# Editing a minibinder against a PD-(D/E)XK endonuclease-like protein

The target was a PD-(D/E)XK endonuclease-like domain-containing protein from Verrucomicrobiota.

Target sequence: MTDRDWTGELESYLQDRLAELCDSIGQRVPLPGLRISPPLATEEAKYFVLGFESGLFRLDRESYVQSDLFPAPNEEDLRQRMCQIFWCDSLPPRLFREGICQLSTASLLILQRGWLRSQVRLEPSIDEQPSITGGADILVKSSTGMSLIAVEVKRNAAEVHKLVTDLQACCRRGAHAHGDCGFPQNHPKYEFCATYKPTYFWAVAPDAEICFRMNYEAESIAPEQLTSLPPRSMIELEAG

Starting binder: MTEEEATARFNRQLNRLQKRAITSGFLDDLYEELGETESPEVAAELRQQIANAERSFEQQKEAIEARFRRRLARARRAQ

Modelled complex:
């Protein structure tokens, strides 16, 4: 039994980190101070903290997250915008709320669900498929390189439900161009699935999760909603 | 890099920028806080932060567009 106050620890850390970052760039902490919305979930905070304590993640001085789970750095596209806990593009710095959930989810997949570090990728490179317009937040692969789980992280439950509704509509419609899509904001996730064909799609937020088994048909995709993401042993046995 | 590849890269960069600025809630968070505060001092600071964020978005968009124009020109010379 742990008695740790995971959310309190993380909130305190984030407050201290914001103050340090503002000081390093000559800014005062903005009024009204640190905002965390939606509130941290306990499991989210736990696996975020454990990700750093276990050495999966490390912060550099500019709040970039360093991890073997990210692709090798390239110019400006993938690493730098998704690796920061605080956005510094618009001064003063502000929390990247989805980033907390993304790193926590990757940590949970490894530390709790038992996936190997070599099987879990944050922000997988899309340069291998230059025609698609977006990637997954997390991709889990088999030992033979099959795409098993594509994860998309959203800020809250409302955004999870919108993603799921849009994805199902795109899947039922079948192949179509981004410019012809009635759901342009989430079309790239359909496009990723149609291209990489992950067996499962997992939409995650601090306050909701929805999982699909993705059934690929000749002209369409038939997502089947599951109660939860299956354990690693079941997913790997089915993949062979 | 072909014209098609340059265009796809441009669209990916623009979509990601818009996702950060709009759909991940960065500007939405600022506007929500602005609507919640009753302090004129806090409201003034939030309005300045919003203006800075919008300026930053436009600057990043212009940088993406400039890179696209360079890549497109290189692709056309190679044809």
């Amino acid at each position: 039994m742990t008695d740790r106050d995971w959310t309190g620890e993380l909130e305190s850390y984030l407050q201290d980190r914001l103050a340090e970052l503002c000081d390093s760039i000559g800014q005062r902490v903005p009024l009204p101070g640190l905002r965390i919305s939606p509130p941290l979930a306990t499991e989210e905070a736990k696996y975020f903290v454990l990700g750093f304590e276990s050495g999966l993640f490390r912060l550099d001085r500019e709040s970039y997250v360093q991890s073997d789970l990210f692709p090798a750095p390239n110019e400006e596209d993938l690493r730098q915008r998704m690796c920061q806990i605080f956005w510094c593009d618009s001064l003063p710095p502000r929390l990247f709320r989805e980033g907390i959930c993304q790193l926590s989810t990757a940590s949970l997949l490894i530390l709790q669900r038992g996936w190997l570090r070599s099987q879990v990728r944050l922000e997988p490179s899309i340069d291998e498929q230059p025609s698609i317009t977006g990637g997954a937040d997390i991709l889990v692969k088999s030992s033979t390189g099959m795409s098993l789980i594509a994860v998309e992280v959203k800020r809250n439950a409302a955004e999870v439900h919108k993603l799921v509704t849009d994805l199902q509509a795109c899947c039922r419609r079948g192949a179509h161009a981004h410019g012809d899509c009635g759901f342009p904001q989430n079309h790239p996730k359909y496009e990723f699935c149609a291209t990489y064909k992950p067996t499962y799609f997992w939409a995650v937020a601090p306050d909701a999760e929805i999982c699909f088994r993705m059934n690929y048909e000749a002209e369409s995709i038939a997502p089947e909603q599951l109660t939860s993401l299956p354990p690693r042993s079941m997913i790997e046995l089915e993949a062979g | 890099m072909t014209e098609e590849e340059a265009t796809a890269r441009f669209n990916r960069q623009l979509n990601r920028l818009q996702k950060r600025a709009i759909t991940s809630g960065f500007l939405d968070d600022l506007y929500e806080e602005l609507g919640e505060t009753e302090s004129p001092e806090v409201a003034a600071e939030l309005r300045q932060q919003i203006a800075n964020a919008e300026r930053s978005f436009e600057q990043q968009k212009e940088a993406i567009e400039a890179r696209f124009r360079r890549r497109l020109a290189r692709a056309r010379r190679a044809q």

All structures and binding outcomes described here were computed, not measured.

## Helices 2 and 3 around target R94

Round 1 made L30K+E33K in binder helix 2. L30 had rested against target R94, while E33 formed a salt bridge with that arginine and touched target P32 and R35. The variant was a poorer predicted binder and was dropped. It could not be placed reliably, plausibly because the target's arginines repelled the new lysines.

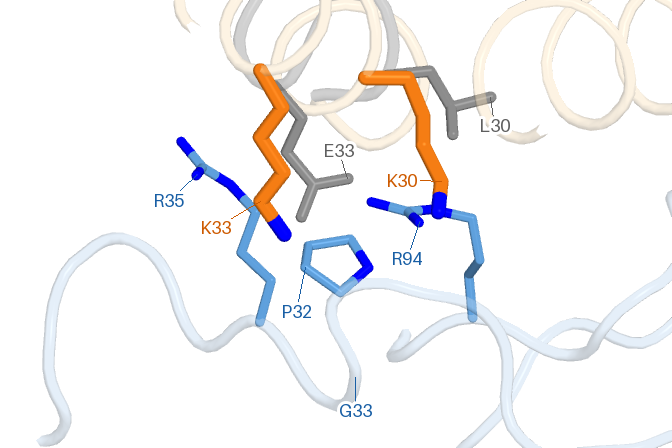
L30K+E33K laid onto the earlier pose near target P32, R35 and R94, with old side chains gray, new ones orange and target residues blue. Throughout, dashed lines are the polar contacts of just the one model drawn; the text counts only contacts that most of the models share.

Round 2 tried F26L+Q49M. F26, in helix 2, had lain against target W87, S90 and R94; Q49, in helix 3, touched target P92 and hydrogen-bonded to R94. The pair was predicted to stabilize the complex and was carried forward. L26 kept the same partners, while M49 gave up the hydrogen bond and contacted target P30 and P92. Methionine may suit those nonpolar rings better than an amide, though neither edit was tested alone.

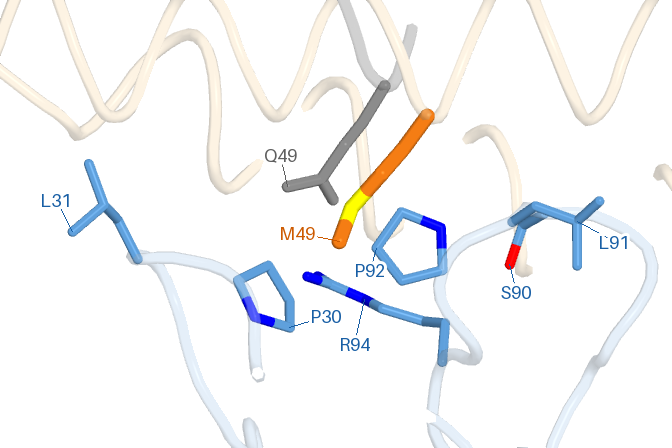
Q49M beside target P30, P92 and R94.

Round 3 brought T23M+E33V. T23, in helix 1, had touched target Q185, and E33 still lay against target R35 and paired with R94. This was a far poorer predicted binder, and both edits were discarded. No dependable pose emerged; losing the acid beside two arginines was a likely cost, but the methionine could have contributed.

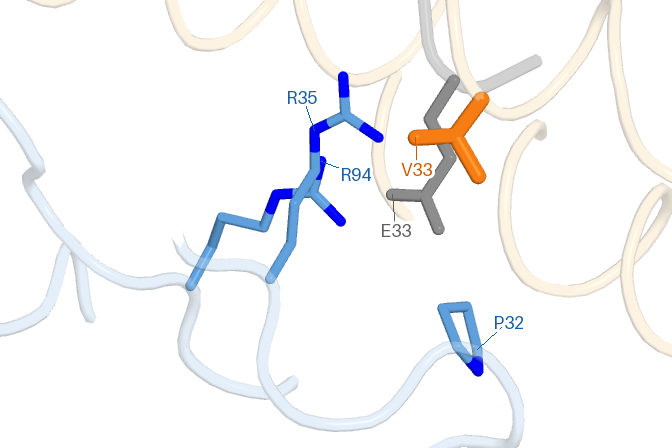
E33V laid onto the earlier pose, with target P32, R35 and R94.

In round 4, G25W+L30Y replaced a loop glycine that grazed target R155 and the leucine on target R94. The edits were predicted to destabilize the complex and were left behind. The new rings merely kept the old partners, and contacts shifted elsewhere, with binder S24 leaving target W87 and F96. The loop may have needed glycine's flexibility, or the rings may have fitted awkwardly.

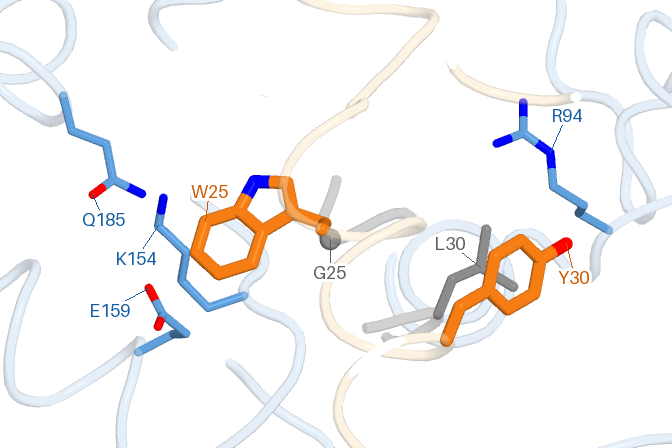
G25W+L30Y with target R94, K154, E159 and Q185.

## The rim and the target's P30–P32 loop

Round 5 placed R71Y late in helix 3, where the arginine had no lasting target contact. Predicted binding was essentially unchanged, and R71 stayed. The tyrosine found no steady partner either, suggesting that this position lay outside the interface.

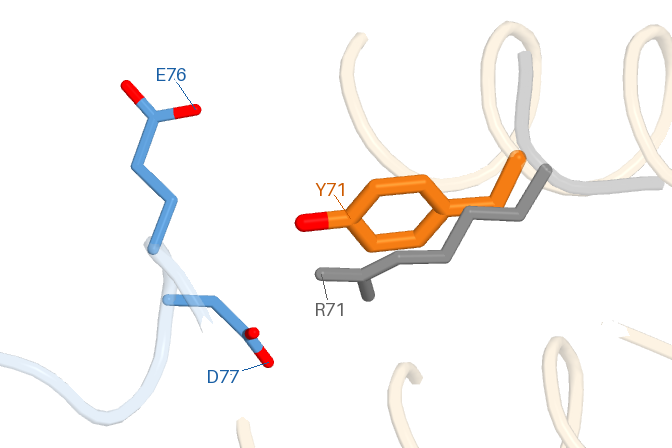
R71Y with target E76 and D77.

Round 6 combined E45A+Q60F in helix 3. E45 had paired with target R28, lain along P30, L31 and P32, and hydrogen-bonded to the L31 backbone; binder Q60 hydrogen-bonded to target D89. The combination was predicted to destabilize the complex greatly and was rejected. Its pose was uncertain, but neither replacement could make those polar side-chain bonds, so either might have been responsible.

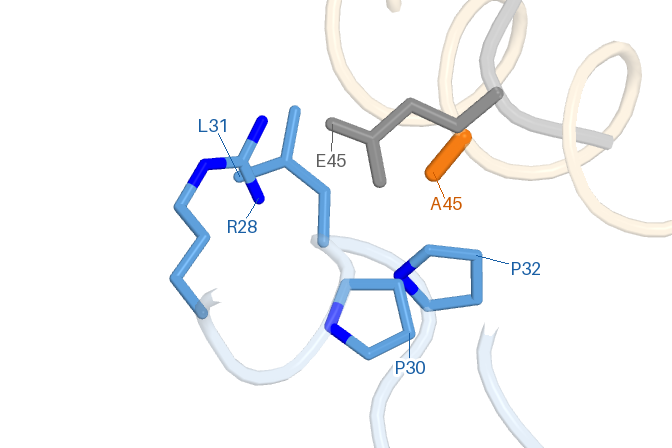
E45A laid onto the earlier pose beside target R28, P30, L31 and P32.

Round 7 made S24N at the end of helix 1, where serine touched target W87 and F96. It was neither a better nor a poorer predicted binder and was not adopted. Asparagine met the same rings, so either small polar residue seemed acceptable.

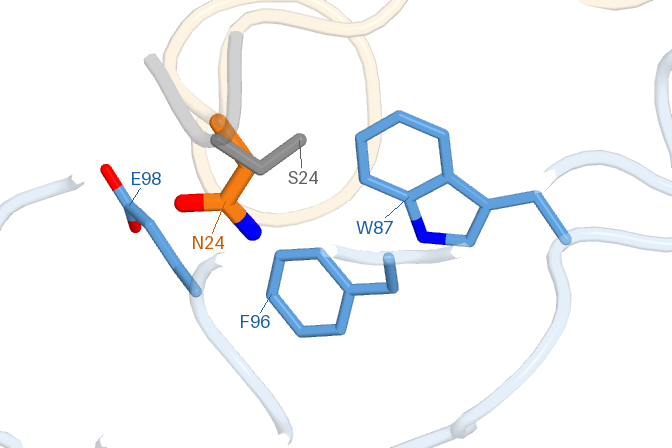
S24N near target W87, F96 and E98.

Round 8 tested E32M+E45D. E32, in helix 2, had formed salt bridges with target R35 and R155, while E45 held target R28 and the P30–P32 loop. The result was a poorer predicted binder, so both glutamates stayed. With no trustworthy pose, two explanations remained open: methionine lacked the charge, and aspartate may have lacked the reach.

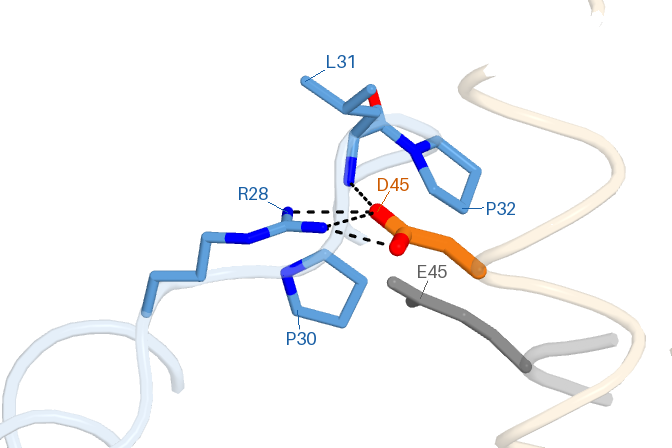
E45D with target R28, P30, L31 and P32.

Round 9 introduced L46N in helix 3, where leucine sat against target P32. This single edit was predicted to destabilize the complex severely and was dropped. The binder could no longer be positioned with confidence. A polar amide probably suited the proline poorly, and it may also have weakened the binder's own helical packing.

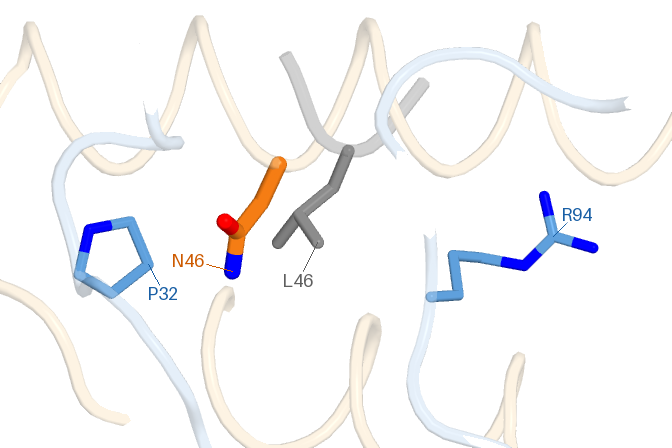
L46N near target P32 and R94.

Farther along helix 3, round 10 made S56N at a serine touching target D89. Predicted stability stayed about level, and serine was retained. Asparagine hydrogen-bonded to the target's D89 backbone, a gain perhaps offset by contacts lost at binder R9 and S24.

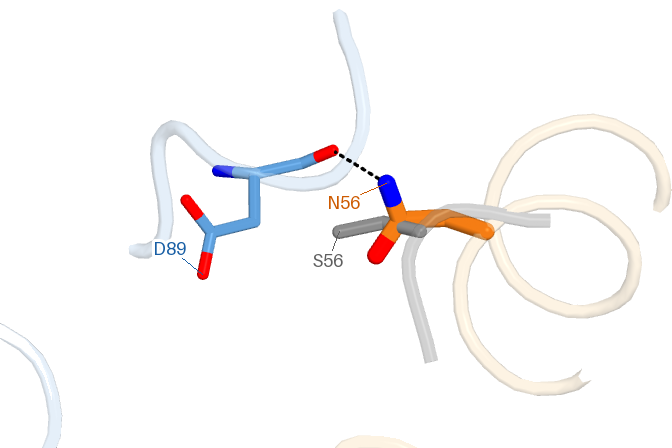
S56N beside target D89.

## Helix 1 near target T133 and helix 2 near target R35

Round 11 tried N11Y+D28E, in helices 1 and 2, where neither old residue had a steady target partner. The variant was a better predicted binder and became the best design so far. Y11 settled against target T133 and H178, and binder E5 and A8 picked up target P130 and S131, although binder N15 lost target T133. E28 sat near the like-charged target E159, making the ring's added surface the likelier explanation, but the edits were never separated.

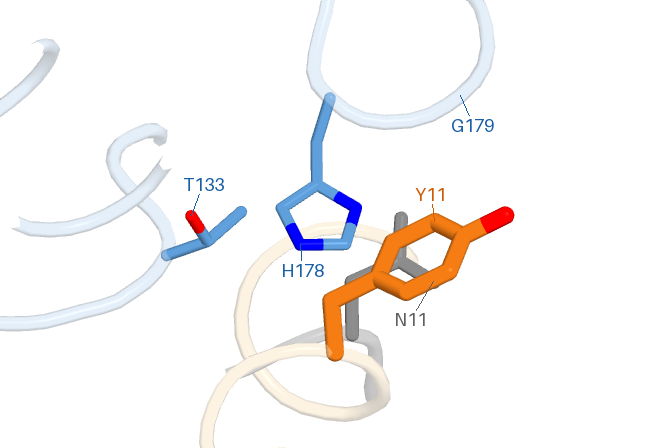
N11Y with target T133, H178 and G179, the old binder laid onto the new pose.

Round 12 paired R12Y+E45Y. R12, in helix 1, had lain against target I126, T133 and G134 and hydrogen-bonded to the backbone of P130 and I132; binder E45 held target R28 and L31. A much poorer predicted binder resulted, and it was set aside. Its placement was unresolved. Rigid rings presumably could not reproduce the bonds of the long charged side chains, though each edit's share was unknown.

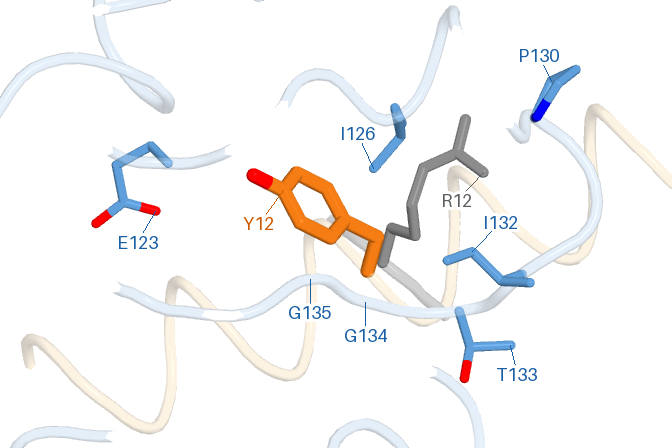
R12Y among target I126, P130, I132, T133 and G134.

In round 13, E4D+E32F shortened a helix 1 glutamate that touched target S131 and replaced the acid bridging target R35 and R155. The pair was predicted to destabilize the complex strongly and was not kept. There was no reliable pose to inspect, but phenylalanine's inability to form salt bridges offered one explanation.

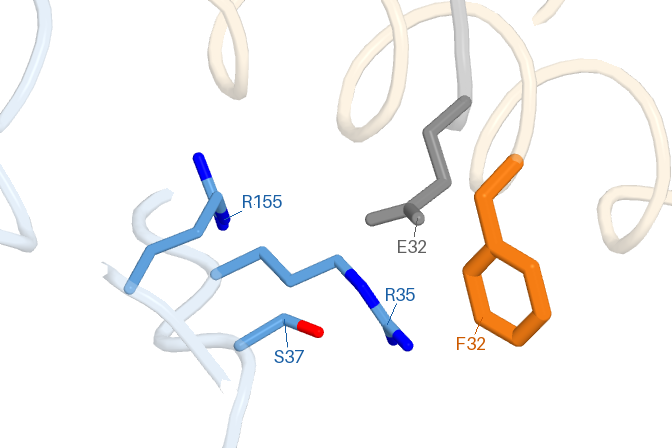
E32F with target R35, S37 and R155.

Round 14 made R9N+E32W, changing the same acid along with a helix 1 arginine that only brushed target E76. This too was a far poorer predicted binder and was discarded. The binding geometry was again uncertain. Since R9 touched so little, the lost charge and added bulk at position 32 seemed the likelier cause, although asparagine also favors helices less than arginine does.

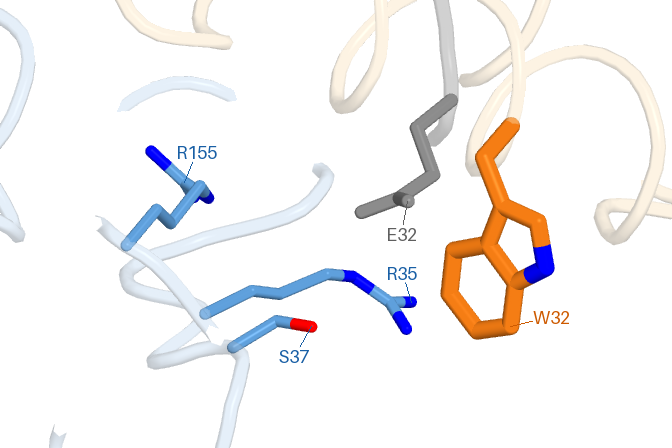
E32W with target R35, S37 and R155.

Round 15 put R12L+Q13L into helix 1. R12 had gripped the target loop from I126 to G134, whereas binder Q13 scarcely reached target Q80. The edits were predicted to destabilize the complex greatly, and neither was retained. The binder shifted: L13 met target D77, L12 had no steady partner, and binder E5 and A8 left the loop. Together with round 12, this suggested that R12's bonds to the target backbone anchored this end of the helix.

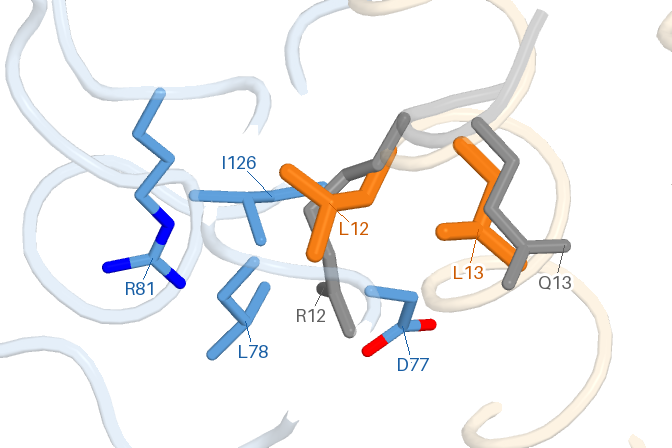
R12L+Q13L with target D77, L78, R81 and I126, the old binder laid onto the new pose.

Round 16 tested E32M alone, at the glutamate between target R35 and R155. It gave a poorer predicted binder, so E32 stayed. Methionine made no lasting contact, and a new salt bridge from binder E33 to target R35 apparently did not compensate. A need for negative charge here fitted every variant at position 32.

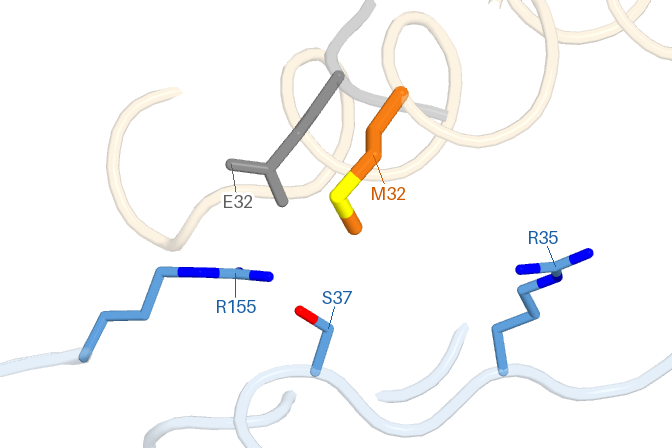
E32M with target R35, S37 and R155.

## Helix 1 against the target's W87–S90 loop

Round 17 made R20A, trimming an arginine that lay on target W87 and paired with D89. The edit was predicted to destabilize the complex and was dropped. Alanine still touched target W87, which pointed to the missing salt bridge, and perhaps the smaller surface, as the cost.

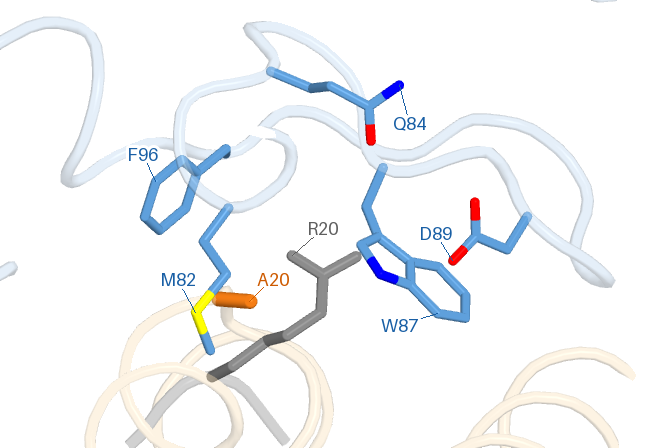
R20A near target W87, D89 and F96.

Round 18 tried A21Y at the neighboring alanine, which had no persistent target contact. This edit was predicted to stabilize the complex and was kept. Tyrosine hydrogen-bonded to target S90; elsewhere, binder Y11 gained target G179 and binder S24 regained target W87, while a few other contacts lapsed. The longer side chain probably helped by reaching a polar partner that alanine could not.

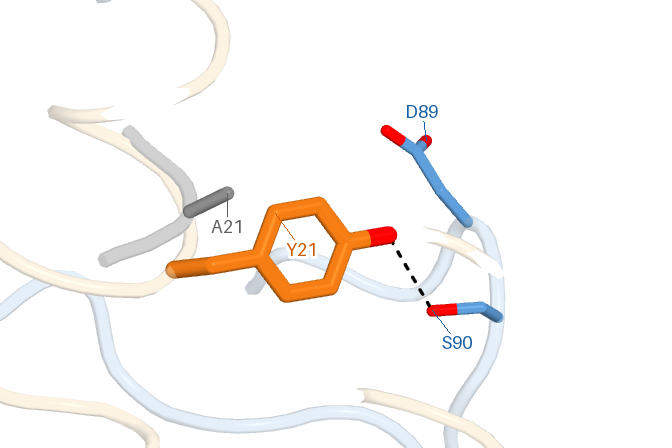
A21Y beside target D89 and S90.

## The whole interface

The best design overall carried N11Y+A21Y+F26L+D28E+Q49M. It was a far better predicted binder than the starting design, with a confidently modelled interface.

Final binder: MTEEEATARFYRQLNRLQKRYITSGLLEDLYEELGETESPEVAAELRQMIANAERSFEQQKEAIEARFRRRLARARRAQ

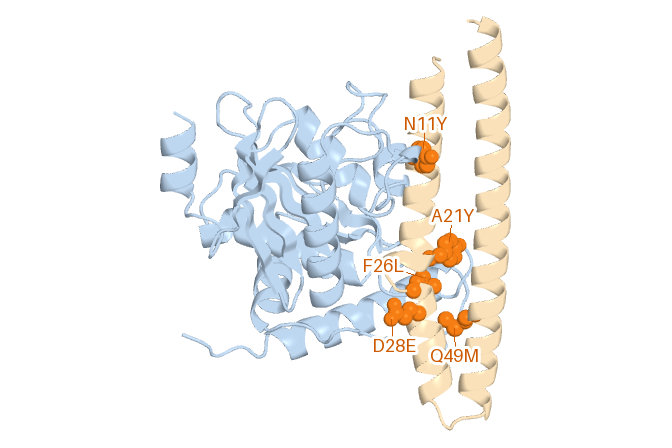
The final complex, with the target pale blue, the binder pale orange and side chains that differ from the start shown as orange spheres.

On binder helix 1, the predictions favored arginine at 12 to bond with the target backbone around I132, and arginine at 20 to cover target W87 and pair with D89. They also favored tyrosines at previously unused positions: at 21, reaching target S90, and, as part of a paired edit, at 11, against target T133 and H178.

On helix 2, they favored acids facing target R35, R94 and R155, most clearly glutamate at 32 and probably at 33, with leucines at 26 and 30 against target R94. On helix 3, the preferred arrangement was glutamate at 45 bonding to the target's L31 backbone, leucine at 46 on target P32 and methionine at 49 on target P92, although only position 46 was tested alone.

The predictions argued against removing the charge at 20 or 32 and against a polar residue at 46. With the less certain evidence of paired edits, they also disfavored lysines facing the target's arginines, bulky rings at 25 and 30, and replacing R12 or E45.